The target was a Hedgehog/Intein (Hint) domain-containing protein from Rhodobacterales.

Target sequence: MINPFEGRAAPLSGPARDLLPITPDDNTDLSTVAVALFVETGGTVSFVTVAGETRSVSIGDFSILPVGVMRVLSTGTTASGLHGFLI

Starting antibody Fv, numbered sequentially along each chain: VH: QVQLQQSGPELVRPGVSVKISCKGSGYTFTSYFMHWVKQSHAESLEWIGVIVPAIKASNYNQKFKDKATMTVDISSSTAYLELARLTSEDSAIYYCARLNLRLNGFDYWGQGTLVTVSS VL: DIVMTQTPKFLLVSAGDKVTITCKASQSISNYLTWYQQKPGQSPKLLIYYASNRFTGVPDRFTGSGYGTDFTFTISTVQAEDLAVYFCQQQYQNPLTFGGGTKVEIK

In silico complex, binder last:
């Protein structure tokens, strides 16, 4: 089996190496910065961006939000099934 | 020169409400979370909750959910704490404190607002 | 709720002494622990964040250490101006909780 990720630095614009579930939490950063979020069940998502700004957006079911995220807040988040794309 | 300026002391009767203000200056108000803390005596600090001005959303300590209401006015860079149906147990100093997300700590505090509930 | 147990409650020391305060969490909080100083008649002030990092302008006689459940705060050579109540606080899980405080007096 050939692994195209092996021995390469991952670009920010390419496929992620992994997708990990996120539990929203006001107090802890994600273990690594997510390059995008996946949302299974839509609603409001509130998060702190890599720019250090707090944002809240409405998003639909099975949707991807392509923004660098440091923290996903429990306060102000009604969406569920959140996952972070990791490089 | 970051400053959190709170409203002055309150002397109130049991059963009424009080609304404390906390005006932030010297920083971008919507870039930080505002927390409220109760100090009943010198060695008793209790977290009341957090309000996130950028999104106008709040999270309360369960202990205070029926007592406290936090709001903000972004145009005046002011946070508010309203305390309802006051009893003698609500007599305390109330602080606003700014959360610095990079430090995960309260880097600046207001001077405190003394609330005294007398019968 | 995460209980923060802070010891001792009171210290009477001489200027130049070393002060050690401990703080134990009822469950792991990683390094999400802050230390505050509250001088008489003042609001609390941030000293140490993420267990061991000094906040801007905090003298290097103030140090913190620990991870998980056991945390230590030290004043290497206490000065008269360090008379205060010191608090630990966990910043890991809501509701945020404080230790019971340590009153440090200088004789």

All structures and outcomes here are computed predictions, with no measured affinity behind them.

## Mutant 1: light Y32K

Light Tyr32, in CDR-L1, packed against Thr28 in a loop of the target. Replacing it with lysine gave a mutant that ranked better than the starting design and became the current lead.

Lys32 hydrogen-bonded to target Thr28 and to the backbone of target Asn27, while heavy Asn104 lost its hydrogen bond to target Arg71. A flexible side chain ending in a hydrogen-bond donor probably suited this polar, aspartate-rich loop better than an aromatic ring did.

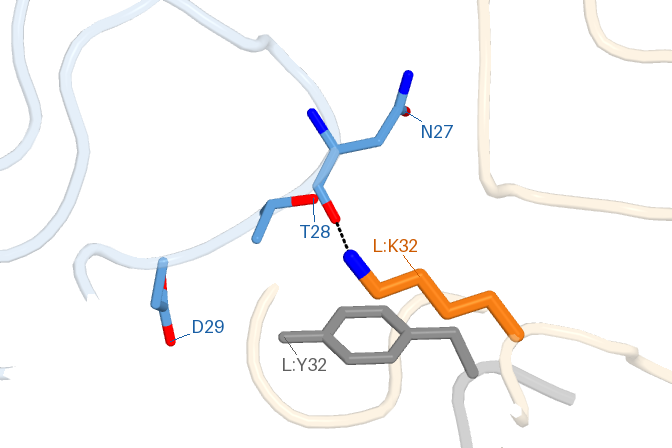
Light Y32K beside target Asn27, Thr28 and Asp29, with the old side chain in gray, the new one in orange and the target's residues in blue. The close-ups each come from a single predicted structure, whose polar contacts are dashed; only those that persist from model to model count as bonds in the text.

## Mutant 2: light L96S

Light Leu96, in CDR-L3, only grazed target Asn27. The L96S mutant ranked about level with the current lead and was not carried forward.

Ser96 made no persistent contact with the target. The leucine had apparently contributed little, so a small polar replacement cost little.

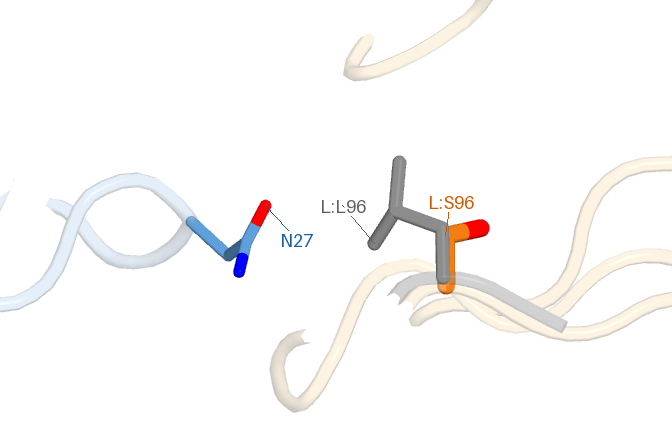
Light L96S, shown with target Asn27.

## Mutant 3: heavy N59G

Heavy Asn59, in CDR-H2, rested against Thr75 in another target loop. The calculation showed no real preference between N59G and the current lead, so the asparagine stayed.

Gly59 kept only marginal contact with target Thr75. Since the whole side chain could be removed without evident penalty, its packing was probably dispensable.

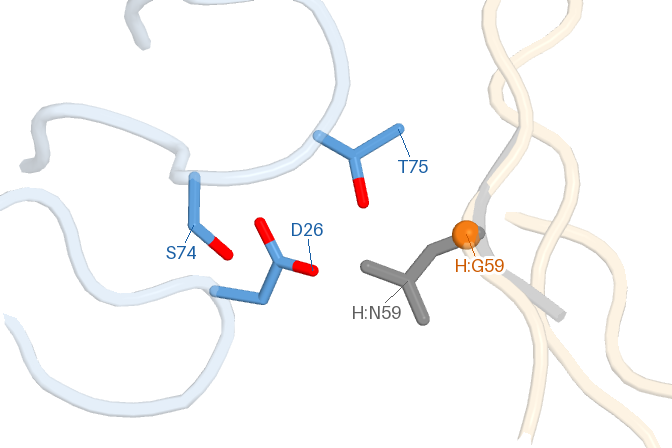
Heavy N59G, shown with target Asp26, Ser74 and Thr75.

## Mutant 4: heavy S31D, heavy S58R and light Q91R

The mutated residues all made only glancing contacts: heavy Ser31 (CDR-H1) with target Glu53, heavy Ser58 (CDR-H2) with target Thr75, and light Gln91 (CDR-L3) with target Asn27. Together, S31D, S58R and Q91R underperformed the current lead in silico, and none was kept.

Asp31 placed a negative charge near target Glu53, and the arginines engaged the target no more than their predecessors had. Light Lys32 exchanged its hydrogen bond to the target Asn27 backbone for packing on target Thr28. Heavy Ala54 lost its packing on target Thr54, and the heavy Leu101 backbone gained a hydrogen bond to target Arg71. Repulsion between the carboxylates was a plausible liability, but the mutations were not tested separately.

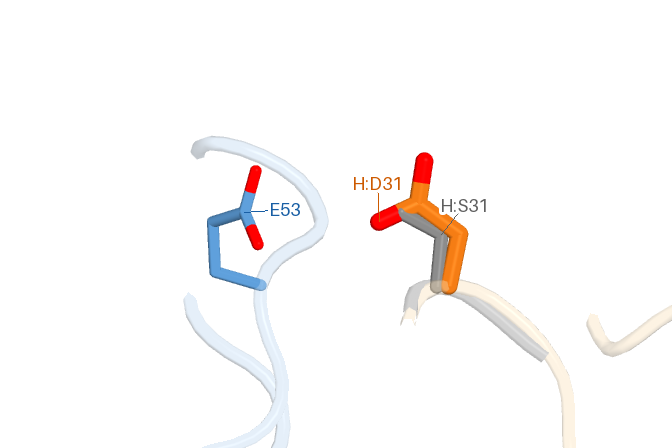
Heavy S31D, shown with target Glu53.

## Mutant 5: light N94D

Light Asn94, in CDR-L3, hydrogen-bonded to target Asp26 and Asn27. Its mutation to aspartate was disfavored by the calculation, and the current lead was retained.

Asp94 still bonded to target Asn27 but brought a like charge close to target Asp26. Asparagine and aspartate are nearly the same shape, so the likely cause was chemical: an amide can donate a hydrogen bond to a carboxylate, whereas another carboxylate repels it.

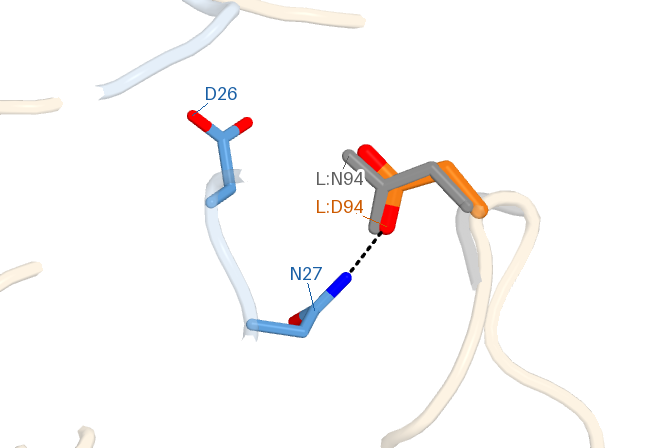
Light N94D, shown with target Asp26 and Asn27.

## Mutant 6: light N94R

Light Asn94, the hydrogen-bonding partner of target Asp26 and Asn27, was next changed to arginine. This mutant ranked far worse than the current lead and was discarded.

The complex could not be modelled with confidence, so no contacts could be assigned to Arg94. A positive charge might have seemed a good match for target Asp26, but the long side chain may not have fitted. Taken with N94D, the result suggested a site suited to a compact, neutral amide.

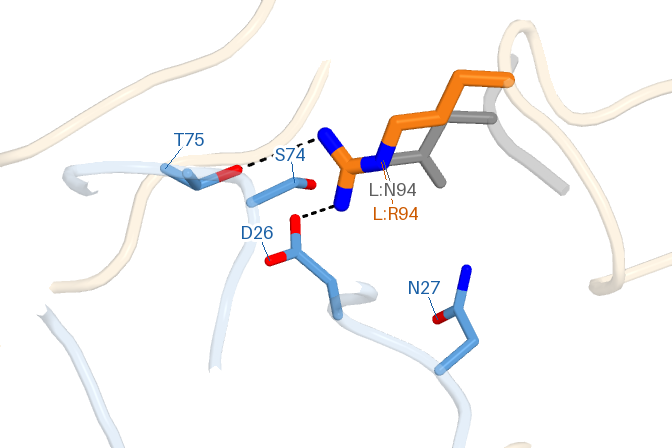
Light N94R, shown with target Asp26, Asn27, Ser74 and Thr75.

## Mutant 7: heavy L101I

Heavy Leu101, in CDR-H3, packed against Val48 on a target strand. Exchanging it for its isomer isoleucine left the ranking essentially unchanged, and the current lead kept leucine.

Ile101 packed on target Arg71 instead and hydrogen-bonded to it through the backbone. Heavy Asn104 also regained its bond to that arginine. These gains may have offset the lost contact with target Val48, leaving the similarly sized aliphatic residues about equivalent.

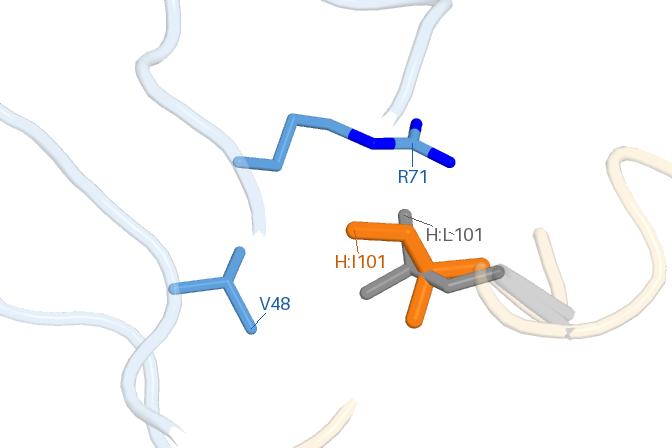
Heavy L101I, shown with target Val48 and Arg71.

## Mutant 8: heavy V50L

Heavy Val50, in CDR-H2, scarcely reached target Thr75. The V50L mutant outperformed the current lead in silico and took its place, carrying light Y32K with it.

Leu50 packed against target Thr75. The slightly larger nonpolar side chain probably filled space that valine had left open, without introducing a charge or a polar group needing a partner.

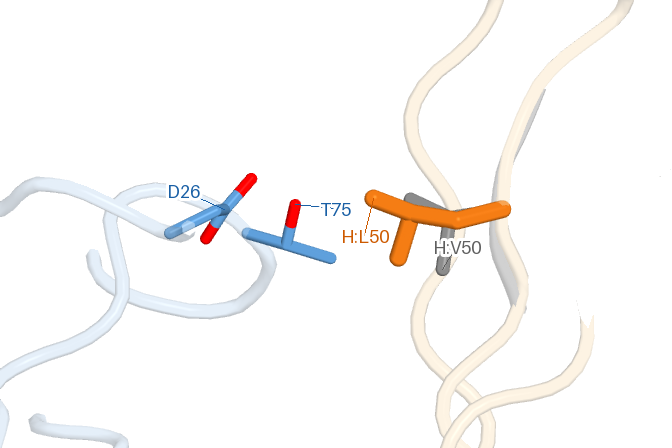
Heavy V50L, shown with target Asp26 and Thr75.

## Mutant 9: heavy N104Y

In the current lead, heavy Asn104 of CDR-H3 only brushed target Asn27 and Arg71. With tyrosine there, the design ranked worse, and the mutation was dropped.

Tyr104 hydrogen-bonded to the backbone of target Asp29 and both packed on and hydrogen-bonded to target Arg71. However, heavy Leu50 no longer packed on target Thr75. The bulky ring may have shifted the docking enough to cancel its local gains.

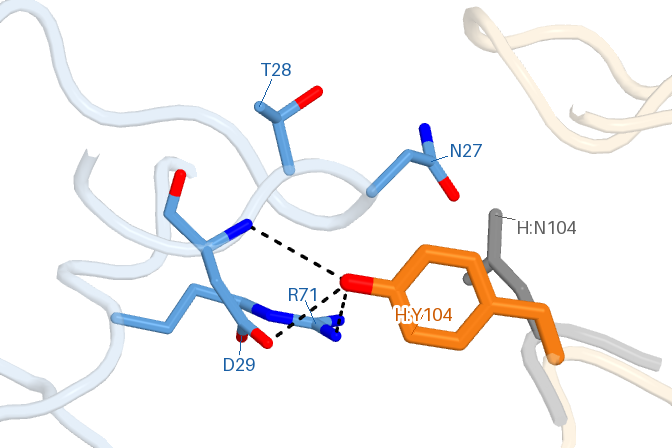
Heavy N104Y, shown with target Asn27, Thr28, Asp29 and Arg71.

## Mutant 10: heavy L50R

Heavy Leu50, which lay against target Thr75, was replaced with arginine. The calculation strongly disfavored this mutant, and the current lead stood.

Arg50 packed on target Asp26, formed a salt bridge with it and hydrogen-bonded to target Asn27. Heavy Asn104 gained a bond to the target Asn27 backbone, while neither position 50 nor heavy Ala57 still packed on target Thr75. The new contacts looked attractive and did not explain so large a drop. One possibility was that enclosing a long, charged group in the interface cost more than the salt bridge returned.

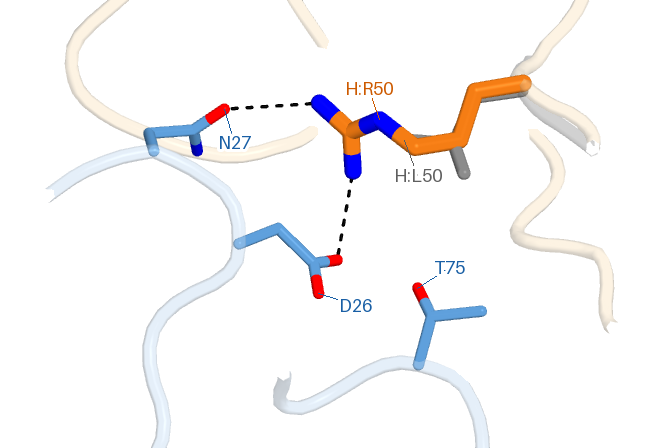
Heavy L50R, shown with target Asp26, Asn27 and Thr75.

## Mutant 11: heavy L50I

Heavy Leu50, with its packing on target Thr75, was also mutated to isoleucine. The mutant performed about as well as the current lead in silico, and leucine was retained.

Ile50 made only faint contact with target Asp26 and Thr75. Close packing on the threonine therefore seemed not to be the whole explanation for leucine's advantage over valine. Across the variants at this position, a nonpolar side chain of leucine's size appeared to matter more than any particular contact.

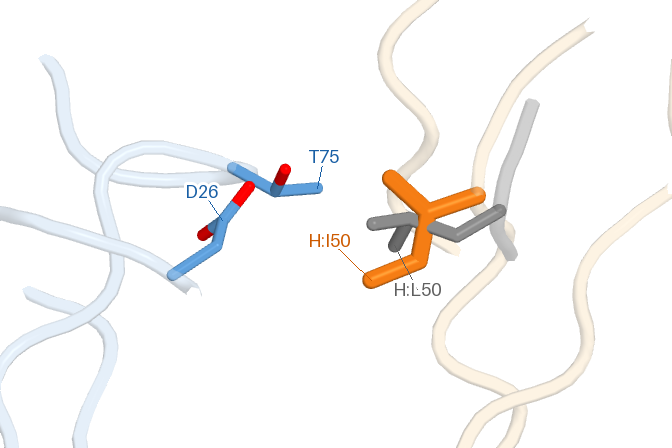
Heavy L50I, shown with target Asp26 and Thr75.

## Mutant 12: heavy F33W, light K32R and light N94Y

Heavy Phe33, in CDR-H1, packed on the target strand residues Thr54 and Leu73. Light Lys32 hydrogen-bonded to target Thr28 and the Asn27 backbone, and light Asn94 to target Asp26 and Asn27. The combination of F33W, K32R and N94Y ranked worse than the current lead and was set aside.

Trp33 packed on target Asp26 and Leu73 and hydrogen-bonded to target Thr54. Arg32 bonded to and packed on target Thr28 but lacked the backbone bond to Asn27. Tyr94 bonded to target Asp26 and packed on it and on Asn27, to which it made no hydrogen bond. Elsewhere, heavy Asn59 gained a hydrogen bond to target Thr75, heavy Leu50 lost its packing there, and heavy Arg102 moved away from both target Asp29 and Arg71. Poorer hydrogen bonding to target Asn27 may have contributed, though no single mutation could be blamed.

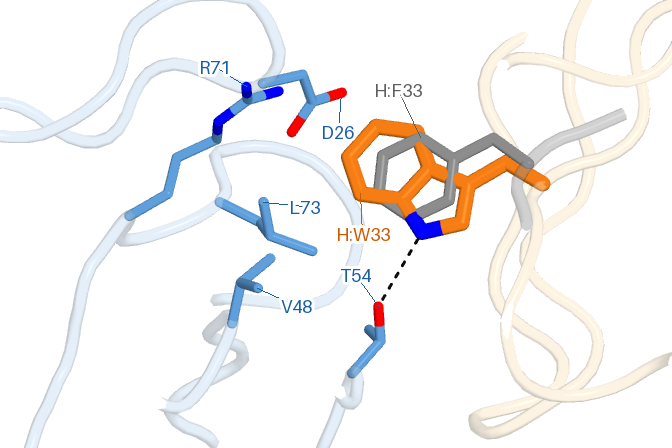
Heavy F33W, shown with target Asp26, Val48, Thr54, Arg71 and Leu73.

## Mutant 13: heavy L101W

Heavy Leu101, the CDR-H3 residue resting on target Val48, was enlarged to tryptophan. This design underperformed in silico, leaving the current lead in place.

Trp101 packed on target Val48 and Met70, and its backbone hydrogen-bonded to target Arg71. Heavy Asn104 gained bonds to target Arg71 and the Asn27 backbone. Meanwhile, heavy Val52 lost its packing on target Thr54, and heavy Arg102 lost both its salt bridge to target Asp29 and its proximity to Arg71. Given that isoleucine was tolerated, the indole was probably too large to be accommodated without disturbing the surrounding fit.

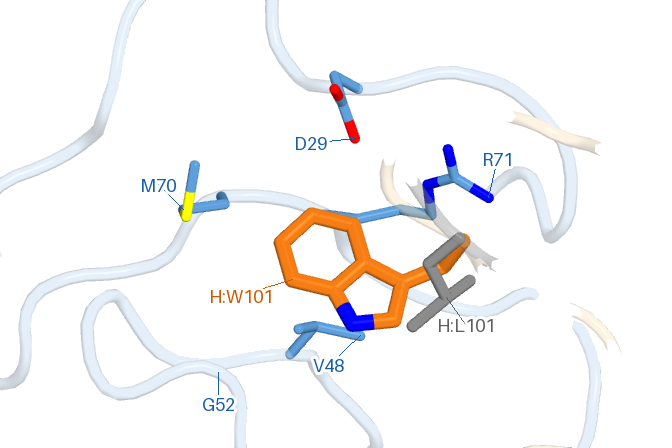
Heavy L101W, shown with target Asp29, Val48, Gly52, Met70 and Arg71.

## Mutant 14: heavy R102D

Heavy Arg102, in CDR-H3, formed a salt bridge with target Asp29 but also lay near the positive charge of target Arg71. Reversing its charge with R102D was neither favored nor disfavored by the calculation, and the mutation was not adopted.

Asp102 had no lasting contact with the target. The attraction and the repulsion disappeared together and may have roughly cancelled.

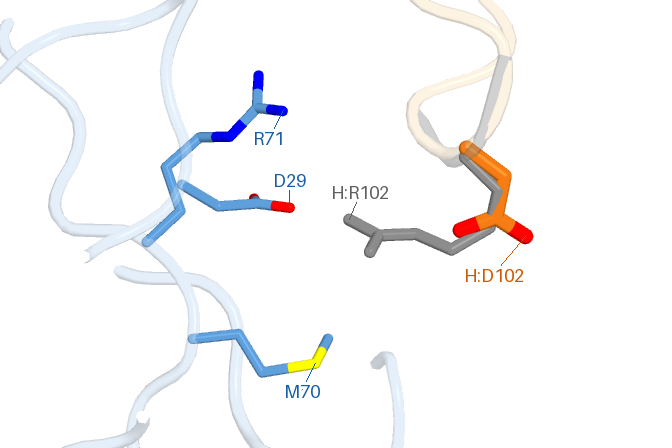
Heavy R102D, shown with target Asp29, Met70 and Arg71.

## Mutant 15: heavy F33W, V52I and L99K

Heavy Phe33 packed on target Thr54 and Leu73, heavy Val52 (CDR-H2) packed on target Thr54, and heavy Leu99 (CDR-H3) had no consistent target contact. The calculation favored the mutant combining F33W, V52I and L99K, which became the current lead.

Trp33 again packed on target Asp26 and Leu73 and hydrogen-bonded to target Thr54, as its indole NH allows and a phenyl ring does not. Ile52 spanned target Thr54 and Thr75. Lys99 hydrogen-bonded to target Asn27, although it sat near the like-charged target Arg71. Heavy Leu50 and Ala54 lost their packing on target Thr75 and Thr54, respectively, and heavy Arg102 lost its salt bridge to target Asp29. The added packing and hydrogen bonding presumably outweighed these costs. Credit belonged to the set as a whole, since none was tested alone and F33W had also appeared in a disfavored combination.

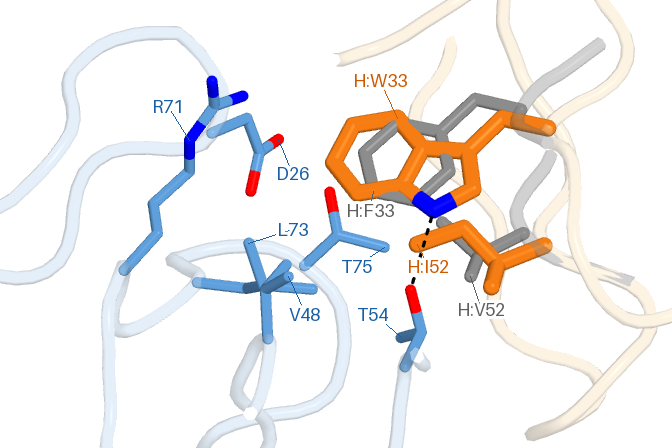
Heavy F33W and V52I, shown with target Asp26, Val48, Thr54, Arg71, Leu73 and Thr75.

## Mutant 16: heavy A54K

Heavy Ala54, in CDR-H2, now made only slight contact with target Thr54. A54K ranked worse than the current lead and was not kept.

Lys54 brought a positive charge close to target Arg55, and heavy Ser31 lost a hydrogen bond to target Glu53. Charge repulsion, perhaps with a small displacement along this target strand, was the likely cause.

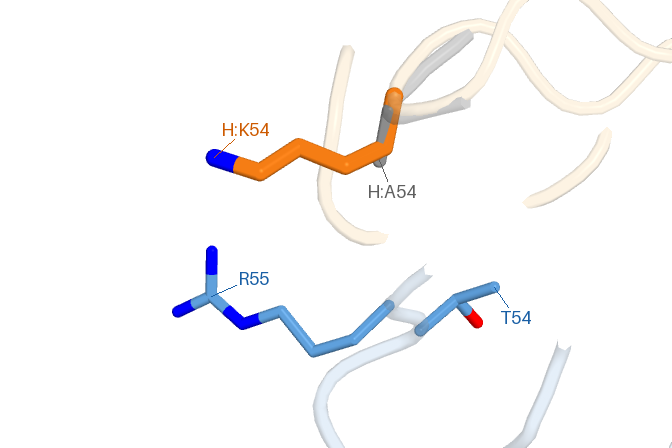
Heavy A54K, shown with target Thr54 and Arg55.

## Final design

Mutant 15 was the best design overall. It carried light Y32K and heavy F33W, V50L, V52I and L99K, ranked far better than the starting design, and had a confidently predicted interface.

Final sequence: VH: QVQLQQSGPELVRPGVSVKISCKGSGYTFTSYWMHWVKQSHAESLEWIGLIIPAIKASNYNQKFKDKATMTVDISSSTAYLELARLTSEDSAIYYCARKNLRLNGFDYWGQGTLVTVSS VL: DIVMTQTPKFLLVSAGDKVTITCKASQSISNKLTWYQQKPGQSPKLLIYYASNRFTGVPDRFTGSGYGTDFTFTISTVQAEDLAVYFCQQQYQNPLTFGGGTKVEIK

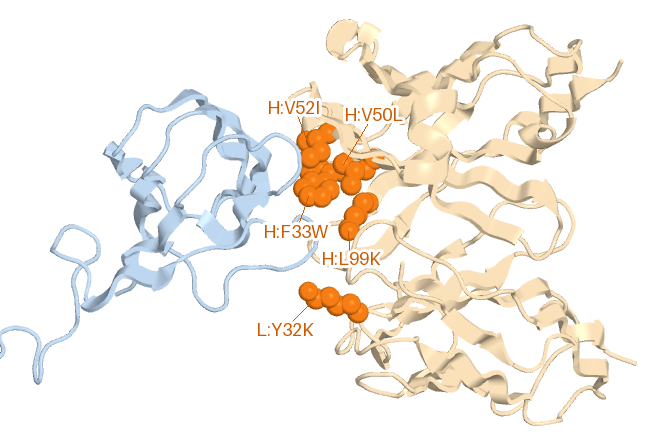
The whole final complex, with the target in pale blue, the binder in pale orange and the side chains that differ from the start as orange spheres.

## What the predictions favored

At the target loop spanning Asp26 to Thr28, the predictions favored hydrogen-bond donors of suitable size. Light position 32 did better with lysine than tyrosine, and light position 94 did best with its original asparagine. Heavy Lys99 also bonded to this loop, though it was supported only as part of a combination.

Over target Val48, Thr54, Leu73 and Thr75, the predictions favored largely nonpolar side chains. Leucine or isoleucine served at heavy positions 50 and 101, and heavy Trp33 and Ile52 covered this surface in the best combination. Heavy Ile55, which was never varied, packed along target Thr54 to Ser56, and heavy Ser31 hydrogen-bonded to target Glu53. Light Leu96, heavy Asn59 and heavy Arg102 each tolerated the substitution tried.

The calculations argued against an acid at light 94 beside target Asp26, a lysine at heavy 54 beside target Arg55 and, less certainly, an acid at heavy 31 beside target Glu53. They also disfavored large aromatics at heavy 101 and 104 and, most strongly, arginine at heavy 50 or light 94. Extra contacts, even a salt bridge, did not reliably improve predicted binding when the side chain was ill suited to its site.